# A nanobody against a Planctomycetia bis(5'-nucleosyl)-tetraphosphatase

The nanobody covers a surface of strands and loops, edged by helices, on the asymmetrical bis(5'-nucleosyl)-tetraphosphatase from Planctomycetia. All structures here are computed, and each mutation's effect is inferred from the predicted interface rather than measured.

Target: MAKHPIARSCGVLVLRDKLSQKKKTVAREFLLMRHKDRWDLPKGHVDLGETDHDCAMRELWEETGIERDDIAIDPTFRWETRYDVKWDGKPVEKTLVIFLGLLTREVKIKPTEHAGFEWFPWNPPHAVQKQTIDALLAAAEKHLAAQ

Starting nanobody: QVQLVESGGGLVQAGGSLRLSCAASGNIRSLAEMGWYRQTPGSQRELVATILLGFRGGAGNTNYVDSVKGRFTISGDNAKNTVYLQMSSLKPEDTAVYYCNLLKVKLFTLKVGDYWGQGTQVTVSS

Here is the predicted structure of the unmutated complex.
Amino acid sequence: MAKHPIARSCGVLVLRDKLSQKKKTVAREFLLMRHKDRWDLPKGHVDLGETDHDCAMRELWEETGIERDDIAIDPTFRWETRYDVKWDGKPVEKTLVIFLGLLTREVKIKPTEHAGFEWFPWNPPHAVQKQTIDALLAAAEKHLAAQ
Amino acid sequence: QVQLVESGGGLVQAGGSLRLSCAASGNIRSLAEMGWYRQTPGSQRELVATILLGFRGGAGNTNYVDSVKGRFTISGDNAKNTVYLQMSSLKPEDTAVYYCNLLKVKLFTLKVGDYWGQGTQVTVSS
């Protein structure tokens, strides 16, 4: 039996750094998209024949307007989580893959499927949303600290 | 390592114009902001103007100190990693050593590099 073809989603945790000439410092922020009463990442289902990276970049563009040339993807960060959902009464394992990206220029976020967006200060430890987000931010924190 | 090379300073009469240039060399494949500072003897360096450099697309936001607004224009050429300061309607109080500055962040770190040029003298005679 073939497995369900929509079991895999890919997205990007988007960072931006804001420079301050006065203070000679950088402030880091991360992007979350508003979905009704919760936060989400720009992400979506992998198309047949698409790599995880290509999926993540396509969904990022579709949902935010961020283009491949606006962002640098960290090739050494890959966060994966799995959870069960029901699809037509059958249990299906969904896999979510998140890459880490850093904006390399100013962009204007253009949400399409979400009610809005917000840039959150990067100030670990984070307690934004237990489901998915907090674990992802903790993994990214550990990864970035090891750089 | 980044190196900054300034040029365009000199002597000019009040009301005149000068154009300063600052070329950055080395690997600048990250978000960077360049600026001009000036200093007179006995004073601290003061910020004059800044411009955010993106390595793709047009130049970003510019900012100026109030005393030069409308007289000075900062601009950038991302292809050459160069910024310019067009100074017009110069006054004797603009006399100073002008320094180019580059502030950049290494990708995926919070390490800030703060680089300075050698300075170029601007002298405005009355």

Numbering runs sequentially along each chain, without an antibody scheme. The starting design is the first lead, and each mutant is built on the current lead and compared with it.

## L31->I and F108->W

Binder L31 in CDR1 grazes target D17, L19 and T104. F108 in CDR3 fills a largely nonpolar patch formed by target A72, I73, D74, L100, G101, L102 and L144.

Carrying both mutations, the binder is predicted to attach more firmly, and this mutant becomes the lead. I31 meets target R105 and E106, W108 keeps most of the patch, and binder G54 gains a backbone hydrogen bond with E106. The larger ring may suit the patch, but either mutation could be responsible.

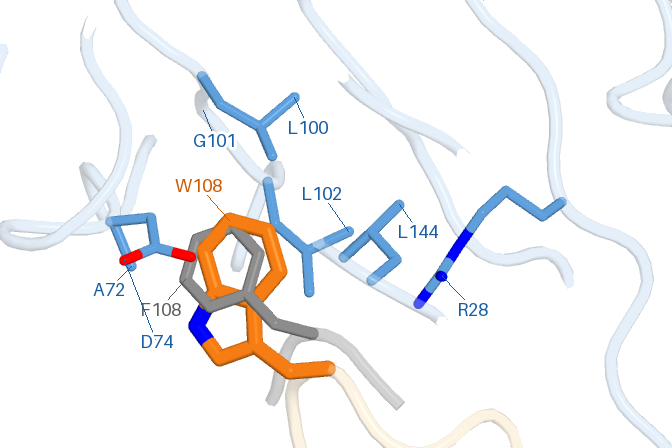
F108->W beside target A72, L100, L102 and L144, with the old side chain gray, the new one orange and target residues blue. Each close-up shows one of several predicted models, with close polar atoms joined by dashes; the text counts only contacts that most of the models share.

## V112->W

Binder V112 in CDR3 rests against target L19, K24 and T25.

Set against the current lead, this variant is a far weaker predicted binder and is dropped. The model cannot place it reliably. Tryptophan is probably too bulky for a spot where valine lies close to the target's strands.

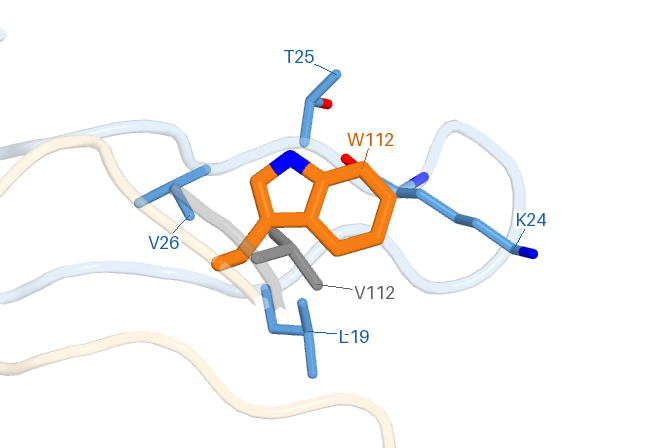
V112->W laid onto the earlier pose, near target L19, K24, T25 and V26.

## G54->N and G57->D

In CDR2, binder G54 makes its backbone bond with target E106, while G57 has no lasting contact.

Predicted binding improves, and both mutations are kept. N54 retains the bond and leans on target R105, while D57 brushes E106, K108 and K110. Binder R56 adds its own backbone bond to E106 and reaches V107. Replacing flexible glycines may steady the loop, and aspartate may suit the nearby lysines.

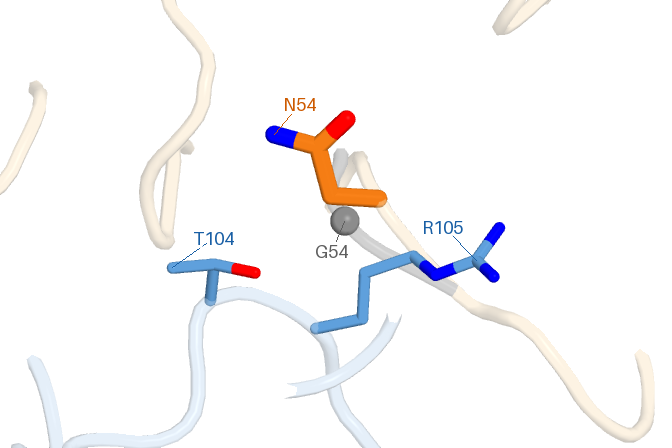
G54->N beside target T104 and R105.

## I31->V, L103->R and L110->F

Binder I31 touches target R105. In CDR3, L103 lies against target Q21 and K24, and L110 against V26 and R28.

The computation predicts that this trio weakens binding sharply, so it is discarded. No dependable pose emerges. Arginine beside target K24 could be repelled, and phenylalanine could crowd V26, but the causes cannot be separated.

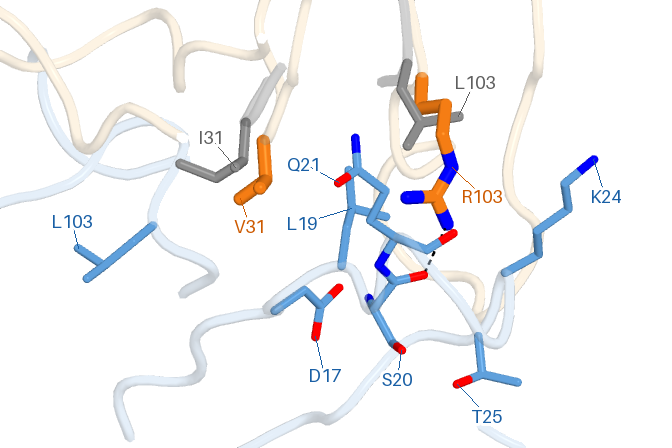
I31->V and L103->R, with target residues including L19, Q21 and K24.

## S30->A and E33->G

In CDR1, binder S30 skims target T104, and E33 contacts Q21.

According to the structural model, the pair greatly decreases binding, and the lead stands. The pose becomes uncertain. Glycine may leave a gap at Q21 or loosen the nanobody's backbone, though losing the serine could also matter.

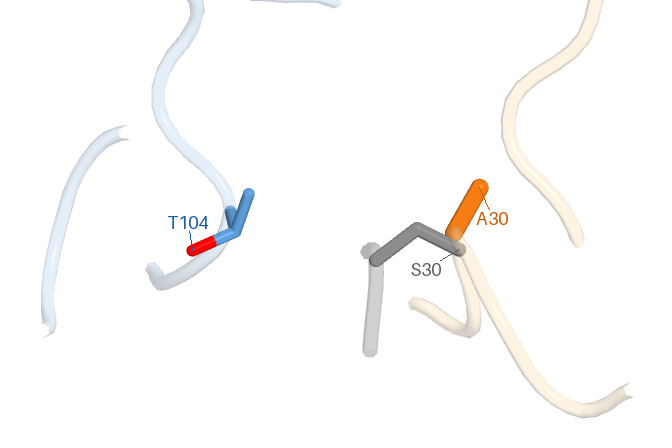
S30->A laid onto the earlier pose, beside target T104.

## T50->G and R56->Y

Binder T50 in CDR2 only just reaches target Q21. R56 forms salt bridges with target E67 and D70, hydrogen-bonds to the backbones of G65 and E106, and touches R105 and V107.

This variant is expected to bind much less tightly than the current lead and is set aside. G50 loses Q21, and Y56 merely rests on target R105 and E106. Tyrosine cannot replace arginine's charge pairing, a plausible cause, although binder Y37 also loses its hydrogen bond to Q21.

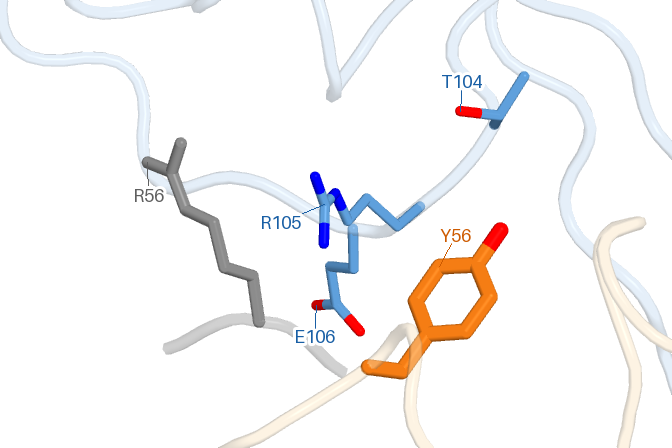
R56->Y near target T104, R105 and E106, with the old binder laid onto the new pose.

## G113->A

Binder G113 in CDR3 makes no consistent contact with the target.

Carrying alanine, the binder is predicted to attach about as firmly, so the lead is unchanged. A113 also stays clear of the target, which probably explains why the methyl group matters little.

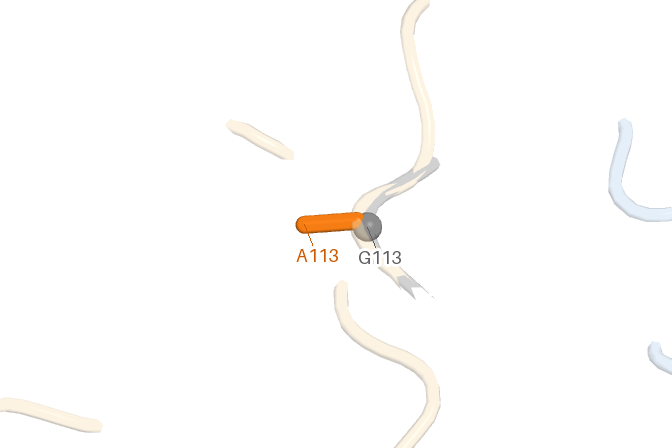
G113->A, with no target residue close enough to draw.

## E33->I, F55->I and G113->A

Binder E33 contacts target Q21, F55 in CDR2 lies against E106, and G113 is out of reach.

Against the current lead, this variant is a stronger predicted binder, and all three mutations carry forward. I33 touches target L19 as well as Q21, I55 stays on E106, and binder T50 settles against Q21. Trading a charge for a hydrophobic group beside L19 plausibly helps, but I55 may contribute. A113 made little difference alone.

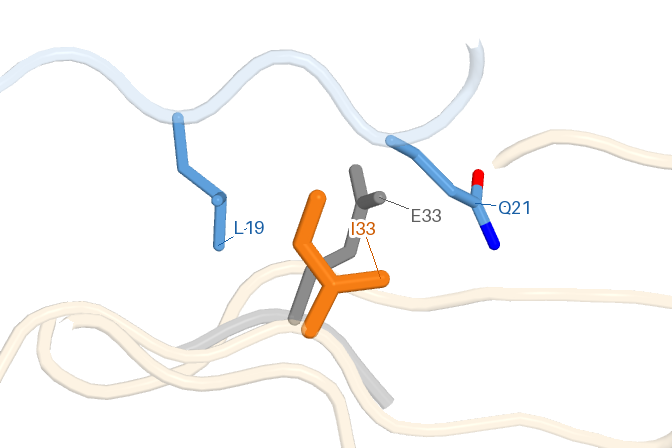
E33->I beside target L19 and Q21.

## R56->T and K111->V

Binder R56 holds its salt bridges to target E67 and D70, while K111 in CDR3 grazes V26.

Modelled binding suffers badly, and neither mutation is kept. There is no trustworthy pose. Short, neutral threonine cannot pair with the acidic residues, which makes it the likelier cause, though it is not tested alone.

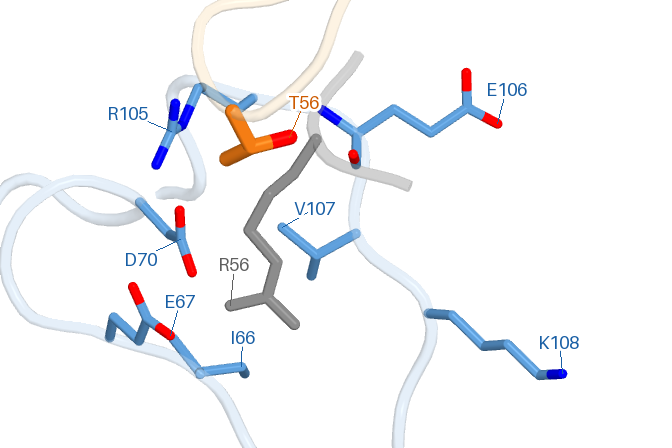
R56->T laid onto the earlier pose, near target E67, D70, R105 and E106.

## N54->E and K104->M

Binder N54 touches target R105 and bonds to the E106 backbone. K104 in CDR3 lightly meets L19.

The computation leaves binding essentially unchanged, and the lead stays. E54 gains a salt bridge with target R105 but loses the backbone bond, while M104 remains peripheral. The gain and loss may cancel.

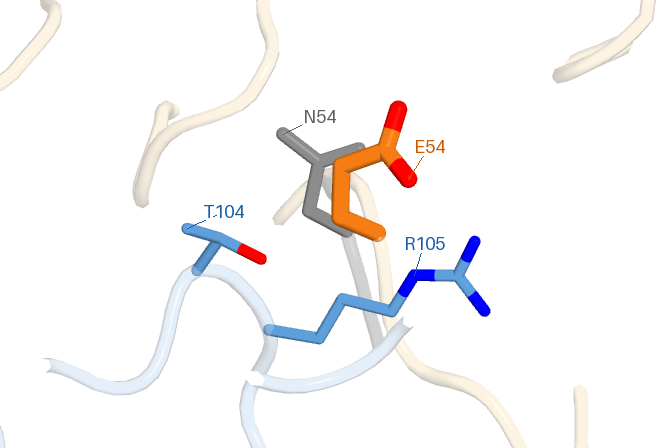
N54->E beside target T104 and R105.

## K106->L

Binder K106 in CDR3 has no stable target partner.

According to the model, leucine leaves binding about the same, and it is not adopted. L106 finds no partner either, so its hydrophobic surface presumably goes unused.

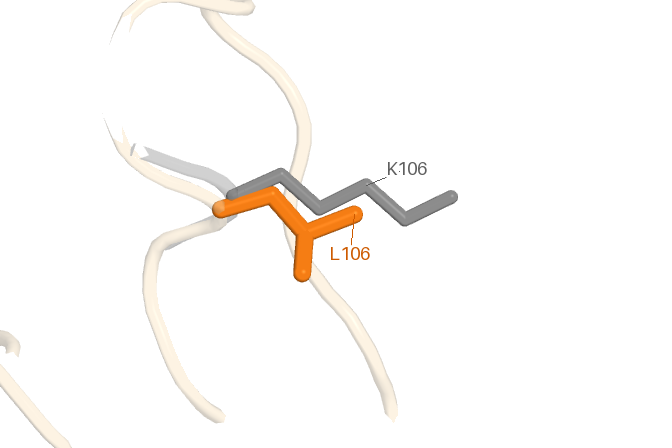
K106->L, with no target residue near enough to show.

## N54->E, L107->F and V112->F

Binder N54 sits by target R105 and E106. In CDR3, L107 contacts target L102 and T104, and V112 contacts L19, K24 and T25.

This variant is expected to bind far less tightly and is dropped. Its placement is unresolved. E54 was tolerated alongside M104, so suspicion falls on the aromatic rings, with F112 echoing the earlier tryptophan.

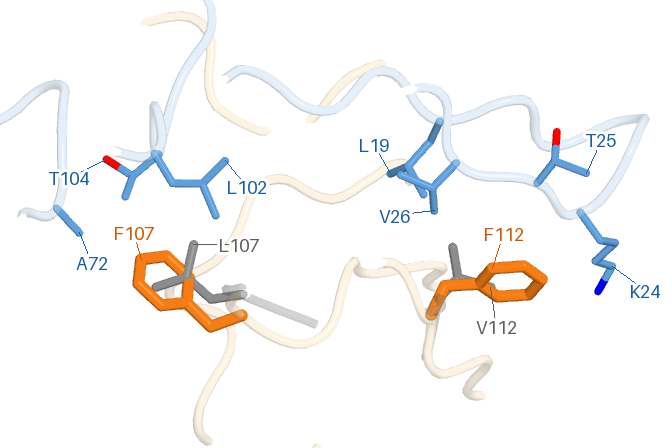
V112->F and L107->F near target L19, K24, T25, L102 and T104.

## T50->I

Binder T50 now rests against target Q21.

With isoleucine, the binder is predicted to hold about equally firmly, so threonine stays. I50 touches the same glutamine, suggesting that either branched side chain serves.

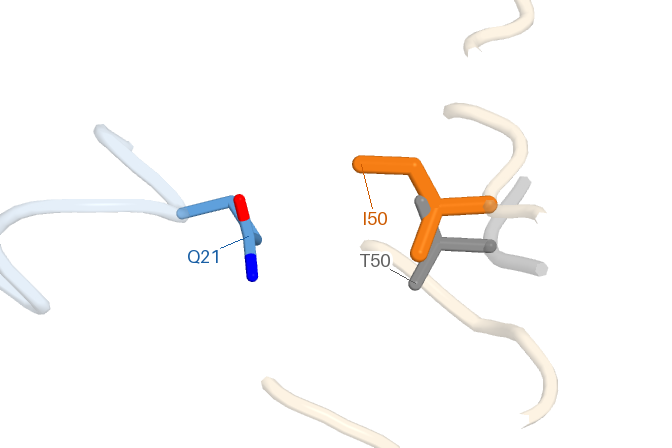
T50->I beside target Q21.

## I55->F, L107->Y and D114->S

Binder I55 contacts target E106, and L107 contacts L102 and T104. D114 in CDR3 forms a salt bridge with K24.

Beside the current lead, this variant is a much weaker predicted binder and is discarded. F55 still meets target E106, but Y107 and S114 both disengage. F55 was present in earlier leads, so the lost hydrophobic contact and salt bridge are likelier causes.

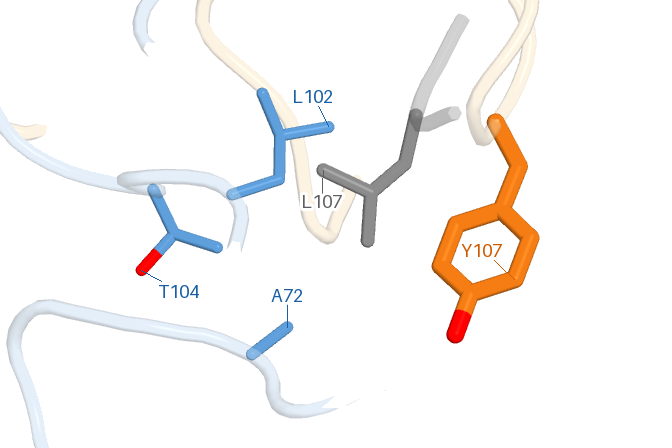
L107->Y near target A72, L102 and T104.

## R56->G and W108->Y

Binder R56 bridges to target E67 and D70, while W108 covers the patch around L100, L102 and L144.

Predicted binding falls steeply, and the lead is retained. The model settles on no reliable arrangement. Glycine removes the salt bridges, and tyrosine brings a hydroxyl to a mostly nonpolar site. Either could be costly.

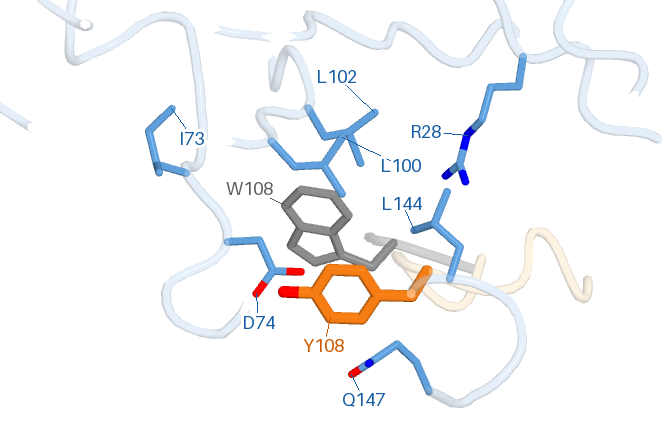
W108->Y near target D74, L100, L102 and L144.

## L52->D

Binder L52 in CDR2 makes only glancing contact with target E106.

The computation predicts stronger binding, and this mutant becomes the lead. D52 sits near the like charge of target E106, and binder I31 loses contact with that residue. These contacts do not explain the gain.

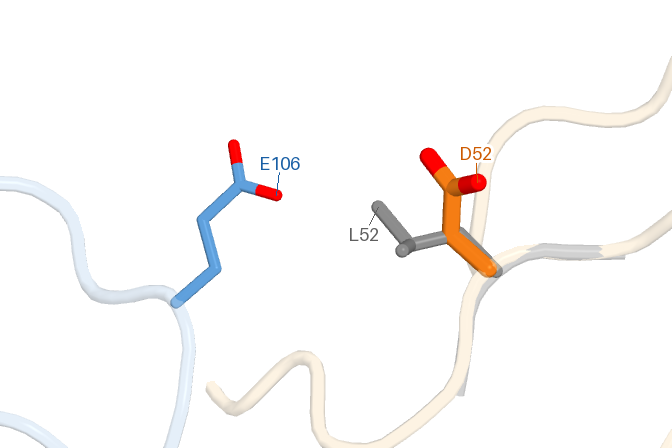
L52->D beside target E106.

## The resulting design

The best design carries L31->I, E33->I, L52->D, G54->N, F55->I, G57->D, F108->W and G113->A. Its modelled interface is confident, and it is predicted to bind far better than the start.

Final nanobody: QVQLVESGGGLVQAGGSLRLSCAASGNIRSIAIMGWYRQTPGSQRELVATIDLNIRDGAGNTNYVDSVKGRFTISGDNAKNTVYLQMSSLKPEDTAVYYCNLLKVKLWTLKVADYWGQGTQVTVSS

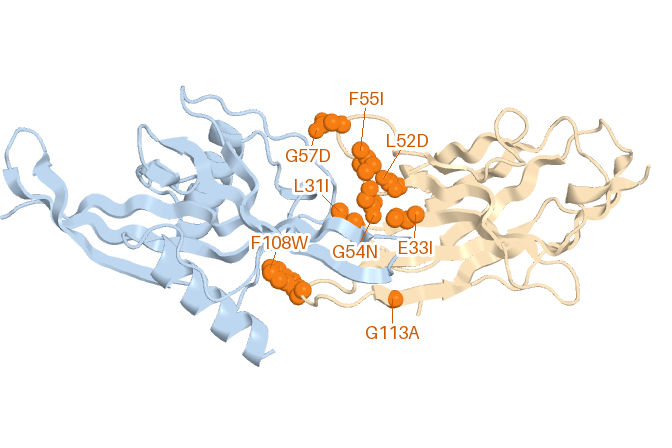
The whole final complex, with the target pale blue, the binder pale orange and side chains that differ from the start as orange spheres.

## What this target wants

The predictions favor a hydrophobic CDR3. A large aromatic, here binder W108, covers target A72, L100, L102 and L144, with L107 alongside on L102 and T104. Aliphatic binder residues I33, L103, V105, L110 and V112 cover the stretch from target L19 to R28.

Polar contacts flank this core. Binder D114 pairs with target K24, and Y37 hydrogen-bonds to Q21. In CDR2, N54 and R56 bond to the E106 backbone, D57 bonds to the K108 backbone, and R56 pairs with D70. Every mutant lacking that arginine fares far worse in the model, though each carries another mutation. Aspartate is favored over leucine at binder position 52, for unclear reasons.

The predictions argue against bulk at binder position 112 and, less directly, against aromatics at 107, glycine at 33 and loss of the acid at 114. The substitutions tried alone at binder positions 50, 106 and 113 offer no clear predicted gain.